A leucine at the very tip of the chain, oily and exposed to any partner that came near, marked the edge of our site on a NUDIX domain-containing protein from an Omnitrophica bacterium. The binder was an antibody Fv. Every structure and binding outcome here came from prediction, and none was measured.

The target was this: MFEREFSSGGIVIRRSGEGIYVLLIKDGYGHWTWPKGHLDKNETPQEAAAREIKEEAGIADLDLLAKVGQTQYFYRLNGALRFKTVHLYLFETREVALKIQKSEIDSGEWLSPRDALERIEYRGSGKLLKKAIDKFSVIKKVL

And this was the starting design: VH: QVQLVQSGAEVKKPGASVKVSCKAFGYNFTDANIHWVRQAPGQGLEWVGWIIPDNGKTNYAQKFQGRVTMTRDTSISTAYMELSRLRSDDTAVYYCARRGNKPSKRPIWGQGTMVTVSS VL: DIQMTQSPSSVSASVGDRVTIACRASESDDYDVNWYQQRPGKAPQLLIYAAAFLQSGVPSRFSGSGSGTDFTLTINSLQPEDFATYYCQQDDILTWTFGGGTKLEIK

Predicted structure:
């Protein structure tokens, strides 16, 4: 028997002039990543991603553009086996100002695509971030 | 209550054009894209394209390029789909649907508009 | 272009049966997969979104699962009101793609 666990996160992009900027946050372990967290009761993965972005970085006006990916894996916590599903979504915002949730998040920053890809730290996150940036480039041509 | 209300049924001859309307209620019309989907009698759902109400940009399925035009009038919260050079195989129910661009807004479908093309 | 291959095209079952409908995407899980129910003469109604999550008001006998390219809709303990056609859908801001549909007939 194992417990099921759901998390969702979001890669947030804004346009500025001819360029784009990607939101990264520095988590409580000192690593740069996108905002993410567990689903609340009766919450969709999309709603959870948007809520976590608002809570951690203060961005509330979010347009959901696409799903970026989903991962599933087993891990152990205090001897109990858990099966975790992690959803990742792409959002656009027109907001610029960040309000960081200091109780859980060390800092947050808008970065160019190149700088974000160089800064992001968890294994495998760079590939997903690049996928999100590439999706946005296609969407940007149409939207 | 969020609702999309479509214009009434149409009967057309081959070679004519048809323009179907889709009026939005209960939300800010410019906050979500409008998709058009058709369904021929006894057949599945077929995506026709979408329009962004805020700026009027469109994206059409390749099958309909050159025959379909999607427009909107934001002053009356209404989207339109016009299909020209009608053929008998264009006989279908045409639906508009709102794609929820905000995370908390889920798809809403119009009631459908029957378009019959017969000689 | 992503394609959604849905099977079976039709199924006949009795009240109380368990029915499973399959949907296969031609490419991997870059997309949310939704499930719709369409009753005769009505517009499609959302049942399941993000592969596995029930839309508000949908009975718990409906469930969805899957990831990658393979997705399923399951109806446990089939009811007379479940007579309808079911569609899977790839949902993306740029395009929508539907499966071919599964007509569920209840005897």
């Amino acid at each position: 028997m194992f417990e099921r666990e759901f998390s969702s996160g979001g890669i947030v992009i804004r346009r500025s002039g001819e360029g784009i900027y990607v939101l990264l946050i520095k988590d409580g372990y000192g690593h740069w990543t996108w905002p993410k967290g567990h689903l609340d009761k009766n919450e969709t993965p999309q709603e959870a991603a948007a809520r976590e972005i608002k809570e951690e970085a203060g961005i509330a006006d979010l347009d959901l553009l696409a799903k970026v990916g989903q991962t599933q894996y087993f891990y152990r916590l205090n001897g109990a086996l858990r099966f975790k599903t992690v959803h990742l979504y792409l959002f656009e915002t027109r907001e610029v100002a960040l309000k960081i949730q200091k109780s859980e998040i060390d800092s947050g920053e808008w970065l160019s695509p190149r700088d974000a890809l160089e800064r992001i730290e968890y294994r495998g996150s760079g590939k997903l971030l690049k996928k999100a940036i590439d999706k946005f480039s296609v969407i940007k041509k149409v939207l | 209550q969020v609702q999309l209300v479509q214009s009434g049924a149409e009967v057309k001859k081959p070679g004519a054009s048809v323009k179907v309307s889709c009026k939005a209620f209960g939300y800010n019309f410019t906050d979500a894209n409008i998709h058009w989907v058709r369904q021929a009698p006894g057949q599945g759902l077929e995506w026709v394209g979408w329009i962004i109400p805020d700026n009027g940009k469109t994206n059409y399925a390749q099958k309909f390029q050159g025959r379909v035009t999607m427009t909107r009038d934001t002053s009356i919260s209404t989207a339109y789909m016009e299909l020209s050079r009608l053929r008998s195989d264009d006989t279908a129910v045409y639906y508009c649907a709102r794609r929820g661009n905000k995370p908390s807004k889920r798809p809403i479908w119009g009631q459908g508009t029957m378009v019959t093309v017969s000689s | 272009d992503i394609q959604m291959t849905q099977s079976p095209s039709s199924v006949s079952a009795s009240v109380g049966d368990r029915v499973t409908i399959a949907c296969r995407a031609s490419e991997s899980d870059d997309y949310d997969v939704n499930w719709y129910q369409q009753r005769p003469g009505k517009a499609p109604q959302l049942l399941i979104y993000a592969a596995a999550f029930l839309q508000s008001g949908v009975p718990s006998r409906f469930s969805g699962s899957g990831s990658g390219t393979d997705f399923t809709l399951t109806i446990n303990s089939l009811q007379p009101e479940d007579f309808a056609t079911y569609y899977c859908q790839q949902d993306d801001i740029l395009t929508w793609t539907f499966g071919g549909g599964t007509k569920l007939e209840i005897k």

I numbered each chain sequentially; binder residues carry VH or VL, and the others belong to the target. That terminal leucine, Leu143, lay against VH CDR2 and VL CDR3. VH CDR3 met the strand around Leu64, VL CDR1 faced Lys67 and Lys131, and VL CDR2 covered Pro45.

The first design combined VH Pro103Asp, VL Tyr49Phe and VL Phe53Met. Following these replacements, predicted binding was far weaker. In CDR3, VH Pro103 had nestled against Gln46, Ala50 and Phe91, probably a poor place for a charge. The framework residue VL Tyr49 had touched Thr44, and VL Phe53 had covered Phe6, Leu39 and Pro45. No reliable complex emerged, so the start remained the best design so far.

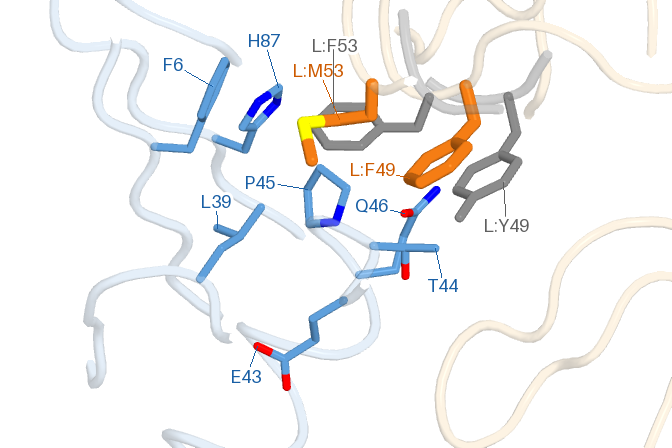
VL Phe53Met and VL Tyr49Phe near Phe6, Leu39, Thr44 and Pro45, with old side chains gray, new ones orange and target residues blue. Dashes in these pictures mark polar contacts in a single prediction; a bond that most other predictions lack is treated as absent in the text.

Introducing VH Lys57Tyr, VH Asn101Ile and VH Ser104Tyr lowered predicted binding sharply. VH Lys57, in CDR2, had leaned on Leu143. In CDR3, VH Asn101 had made a backbone hydrogen bond with Leu64, and VH Ser104 had grazed Glu47. Added bulk may have crowded that loop, but the new pose was too uncertain to tell.

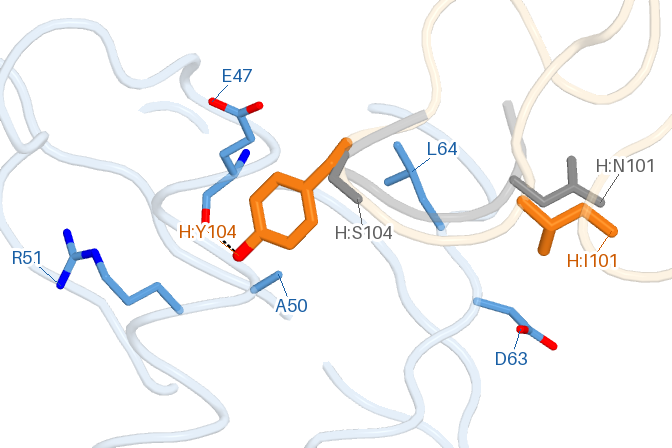
VH Asn101Ile and VH Ser104Tyr near Glu47, Asp63 and Leu64.

With VH Gly100Tyr and VL Tyr31Glu in place, the binder was predicted to hold more loosely. The CDR3 glycine had lacked a steady contact, and the CDR1 tyrosine had only brushed Lys67. The variant could not be placed with confidence, and those sparse contacts did not explain the loss.

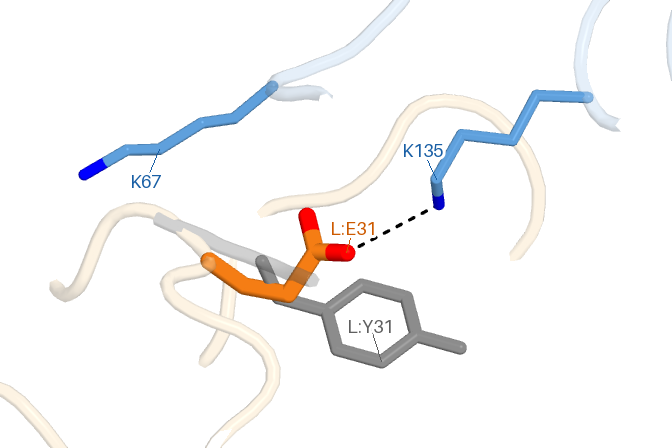
VL Tyr31Glu near Lys67 and Lys135.

Next came VH Arg106Pro with VL Leu94Tyr, both in CDR3 loops; computed affinity fell far below the best design so far. Proline could not keep the arginine's salt bridge to Glu47, and tyrosine may have been too large where the leucine had fitted against Ile139 and Val142. No dependable structure separated these possibilities.

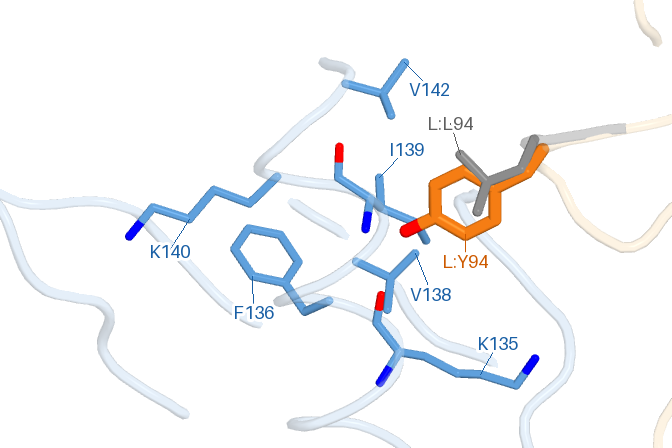
VL Leu94Tyr, overlaid on the earlier pose, near Ile139 and Val142.

Following VH Asn33Leu, VL Phe53Met and VL Ile93Met, modelled binding was much weaker. VH Asn33, in CDR1, had scarcely reached Leu143, whereas VL Ile93, in CDR3, had sat among Leu65, Ile139 and Leu143. Methionine kept both VL positions hydrophobic but perhaps lacked the shapes needed. Its contacts stayed unresolved.

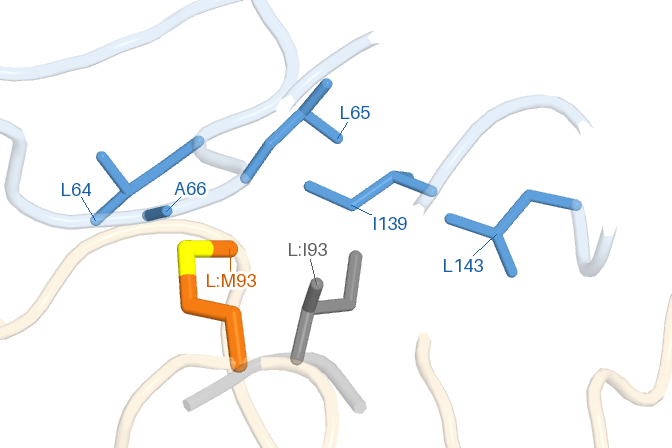
VL Ile93Met, overlaid on the earlier pose, near Leu65, Ile139 and Leu143.

Introducing VL Asp32Arg and VL Phe53His greatly lowered predicted binding and left no trustworthy pose. In CDR1, VL Asp32 had formed a salt bridge with Lys67 and hydrogen bonds with Gln46 and Tyr89. Arginine would have faced a like charge, while histidine offered a more polar ring to the greasy patch at Phe6. Either could have hurt.

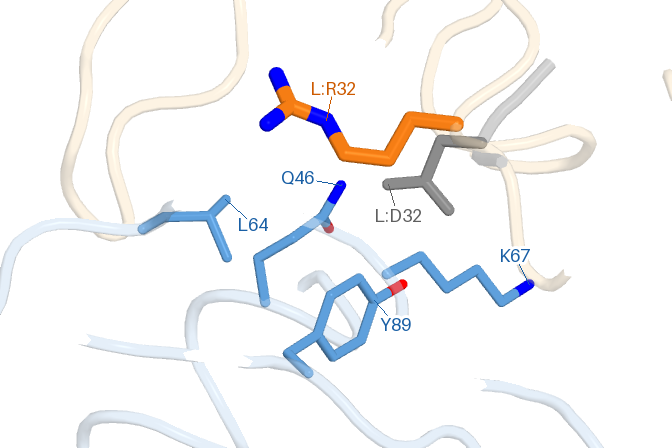
VL Asp32Arg, overlaid on the earlier pose, near Gln46, Lys67 and Tyr89.

Once VL Asp32Leu was made alone, the binder was expected to hold far more loosely. Its placement was uncertain, but leucine could supply neither the salt bridge nor the side-chain hydrogen bonds, which suggested that this spot needed polarity.

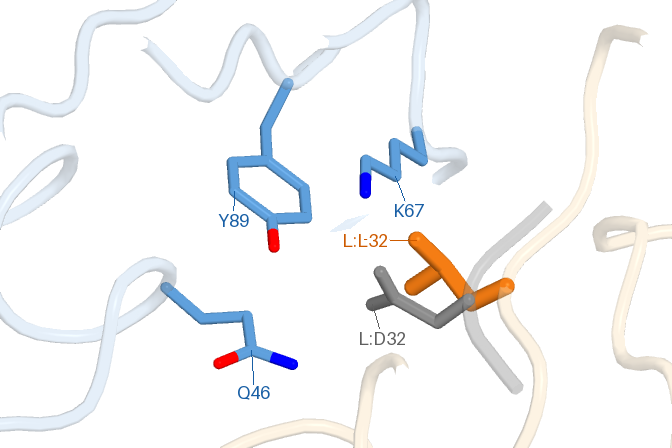
VL Asp32Leu, overlaid on the earlier pose, near Gln46, Lys67 and Tyr89.

Another design carried VH Arg99Asn, VL Asp29Arg and VL Phe53Tyr; predicted affinity dropped steeply. VH Arg99, in CDR3, had skimmed Leu64 and Leu65, and VL Asp29, in CDR1, had skimmed Gly69 and Gln70. A positive charge near the target's lysines, or a hydroxyl on its hydrophobic patch, might have been responsible, though no firm pose showed it.

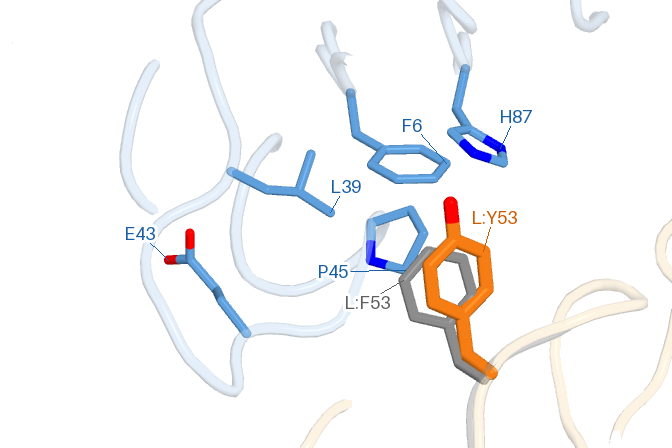
VL Phe53Tyr, overlaid on the earlier pose, near Phe6, Leu39 and Pro45.

After VH Pro103Tyr, VH Arg106Asn and VL Asp29Ser, computed binding was far weaker, with no settled arrangement. A large ring replaced the compact proline beside Ala50 and Phe91, and the charge that had paired with Glu47 was gone. Both seemed plausible costs.

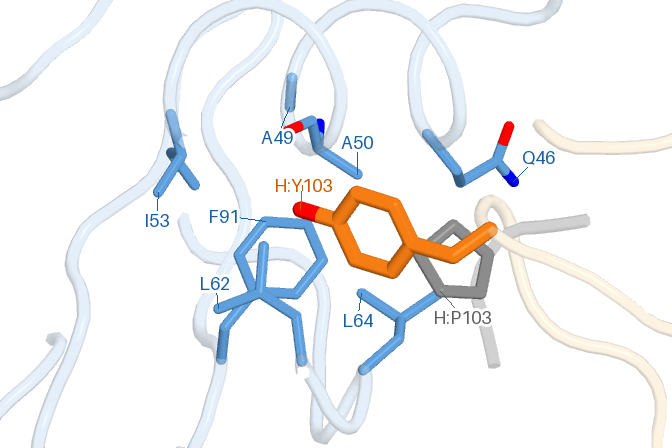
VH Pro103Tyr, overlaid on the earlier pose, near Gln46, Ala50 and Phe91.

Introducing VH Lys102Arg and VH Arg106Glu cut predicted binding severely. VH Lys102, in CDR3, had bridged to Asp61 and Asp63, and arginine preserved its charge. The glutamate, however, reversed the charge facing Glu47. Repulsion was a reasonable guess, but the new contacts could not be read.

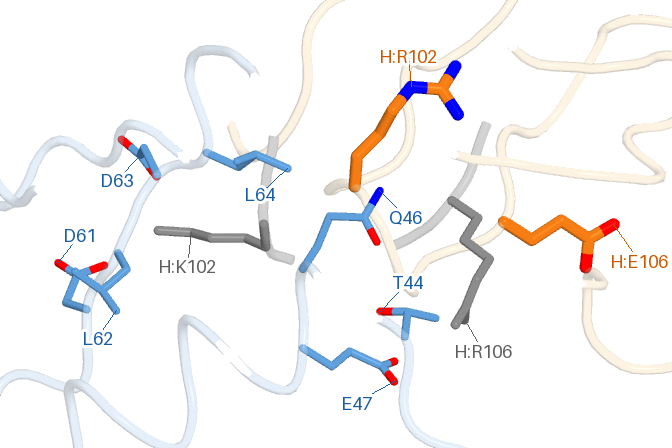
VH Lys102Arg and VH Arg106Glu, overlaid on the earlier pose, near Glu47, Asp61 and Asp63.

With VH Lys57Tyr alone, the modelled grip was looser and the pose unclear. The lysine's flexible stem had rested on Leu143, and a rigid ring was apparently a poorer fit.

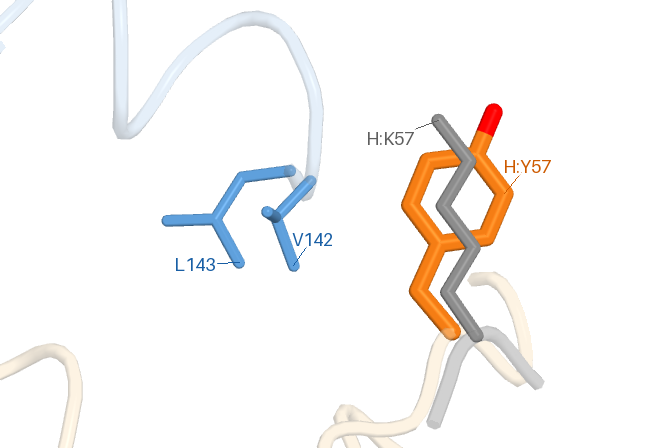
VH Lys57Tyr, overlaid on the earlier pose, near Val142 and Leu143.

Then came VL Phe53Ile alone; predicted affinity decreased greatly relative to the start, still the best design so far. No convincing complex formed. Hydrophobicity by itself seemed insufficient, perhaps because a short, branched side chain could not span Phe6, Leu39 and Pro45 as the ring had.

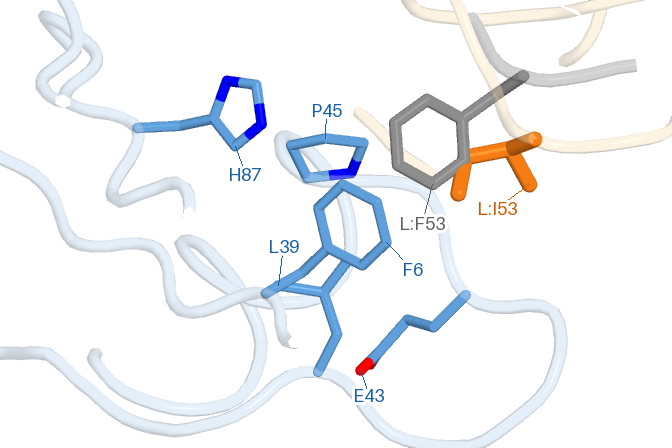
VL Phe53Ile near Phe6, Leu39 and Pro45.

Following VH Ile52Asn, VH Lys105Ser and VL Tyr31Glu, the binder was predicted to bind far more strongly, and all three were carried forward. VL Glu31 lay against Lys67 and hydrogen-bonded to its backbone, where tyrosine had hardly reached. In CDR2, VH Asn52 gave up the isoleucine's contact with Leu143, while VH position 105, in CDR3, had no steady contact before or after. Elsewhere, VH Ser104 settled against Glu47 and VL Asp30 against Val68, and VL Asp32 lost its hydrogen bonds to Gln46 and Tyr89. The glutamate was a tempting explanation, but it had also appeared in a losing pair, so the credit belonged to the combination.

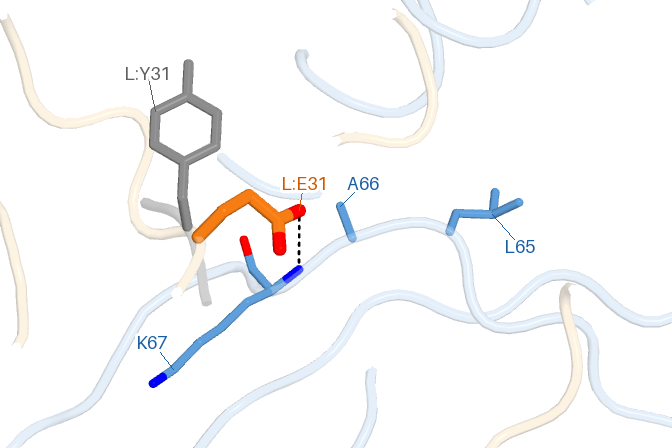
VL Tyr31Glu near Leu65, Ala66 and Lys67.

Introducing VH Gly100Tyr into that design raised predicted binding, and it was kept. Like the glycine, the tyrosine had no steady target contact. Yet VH Lys102 gained a hydrogen bond to the backbone of Leu62, and VL Asp30 left Gly69 and gained a salt bridge with Lys135. Replacing a flexible glycine may have steadied the loop. Any such benefit depended on context, since this tyrosine and VL Glu31 had fared worse without VH Asn52 and VH Ser105.

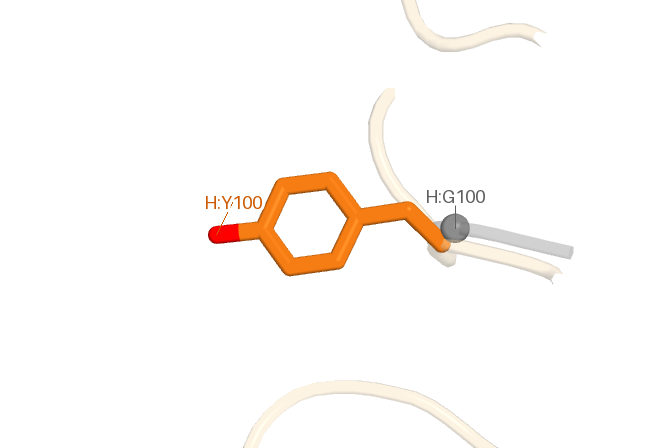
VH Gly100Tyr, with no target residue near enough to draw.

Once VL Asp30Gln and VL Asp32Gln were added, the binder was predicted to hold more tightly, becoming the best design so far. The aspartates' salt bridges to Lys131, Lys135 and Lys67 disappeared, leaving VL Gln30 just brushing Lys67 and VL Gln32 just brushing Gln46. But VL Asp29 took over Lys131, VL Glu31 traded its bond to the Lys67 backbone for one from its own backbone to Gln46, and VH Pro103 shifted from Ala50 to Glu47. This rearrangement may have repaid the losses. Unlike leucine or arginine at VL position 32, glutamine was both polar and neutral, though it also entered a different background.

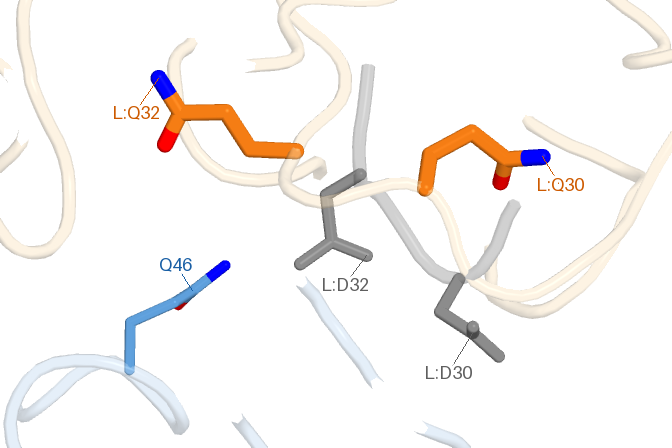
VL Asp30Gln and VL Asp32Gln near Gln46, with the old binder overlaid on the new pose.

VH Asn101Leu, VH Lys102Leu and VL Asp29Ser followed; computed affinity decreased greatly, and they were dropped. VH Leu101 kept the backbone bond to Leu64 and added contact with Asp63. VH Leu102, however, lost the links to Asp61, Leu62 and Asp63 and merely grazed Leu64, while VL Ser29 lost the bridge to Lys131. The missing charge pairs were the likeliest cause.

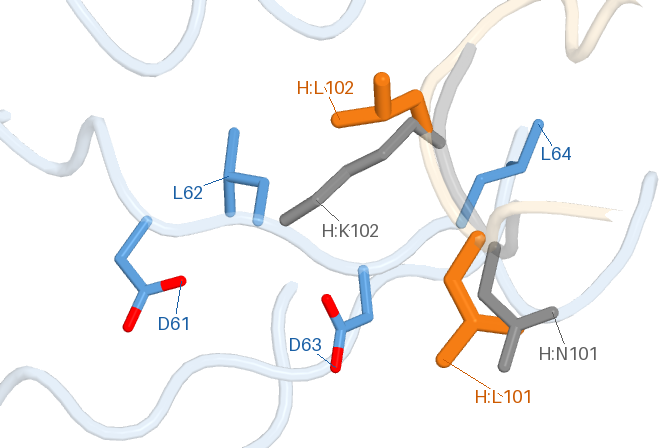
VH Asn101Leu and VH Lys102Leu near Asp61, Leu62, Asp63 and Leu64.

The best design overall therefore carried VH Ile52Asn, VH Gly100Tyr, VH Lys105Ser, VL Asp30Gln, VL Tyr31Glu and VL Asp32Gln. It was predicted to bind far better than the start, with a confidently modelled interface.

Its sequence was this: VH: QVQLVQSGAEVKKPGASVKVSCKAFGYNFTDANIHWVRQAPGQGLEWVGWINPDNGKTNYAQKFQGRVTMTRDTSISTAYMELSRLRSDDTAVYYCARRYNKPSSRPIWGQGTMVTVSS VL: DIQMTQSPSSVSASVGDRVTIACRASESDQEQVNWYQQRPGKAPQLLIYAAAFLQSGVPSRFSGSGSGTDFTLTINSLQPEDFATYYCQQDDILTWTFGGGTKLEIK

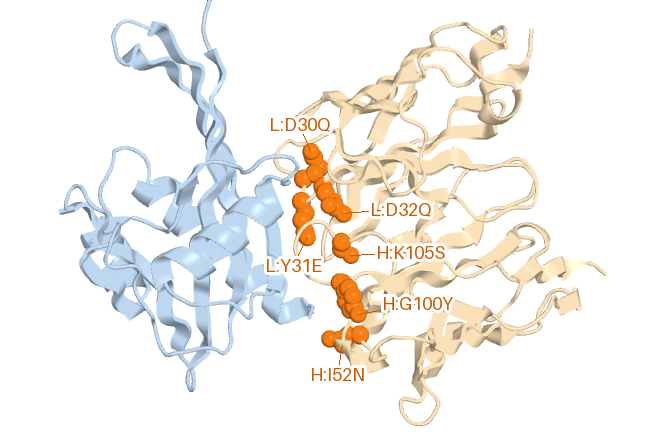
The whole final complex, with the target pale blue, the binder pale orange and side chains that differ from the start as orange spheres.

So what did this target want? The predictions favored hydrophobic cover for Ile139, Val142 and Leu143, shared among VH Trp50, VL Ile93, VL Leu94 and the stem of VH Lys57. They favored a backbone bond from VH position 101 to Leu64, a positive VH Lys102 facing Asp61 and Asp63, and compact VH Pro103 and VH Ser104 beside Glu47. In VL, they favored phenylalanine at 53, finally resting on Asn42 through Thr44, and a polar CDR1 with acids at 29 and 31 and glutamines at 30 and 32. With the accompanying replacements present, they also favored VH Tyr100, despite its lack of steady contact.

The clearest things to avoid, each tested alone, were leucine at VL 32, isoleucine at VL 53 and tyrosine at VH 57. More tentatively, because those replacements came in groups, the predictions disfavored enlarging closely fitted CDR3 residues and removing or reversing the charges that faced the target's acids.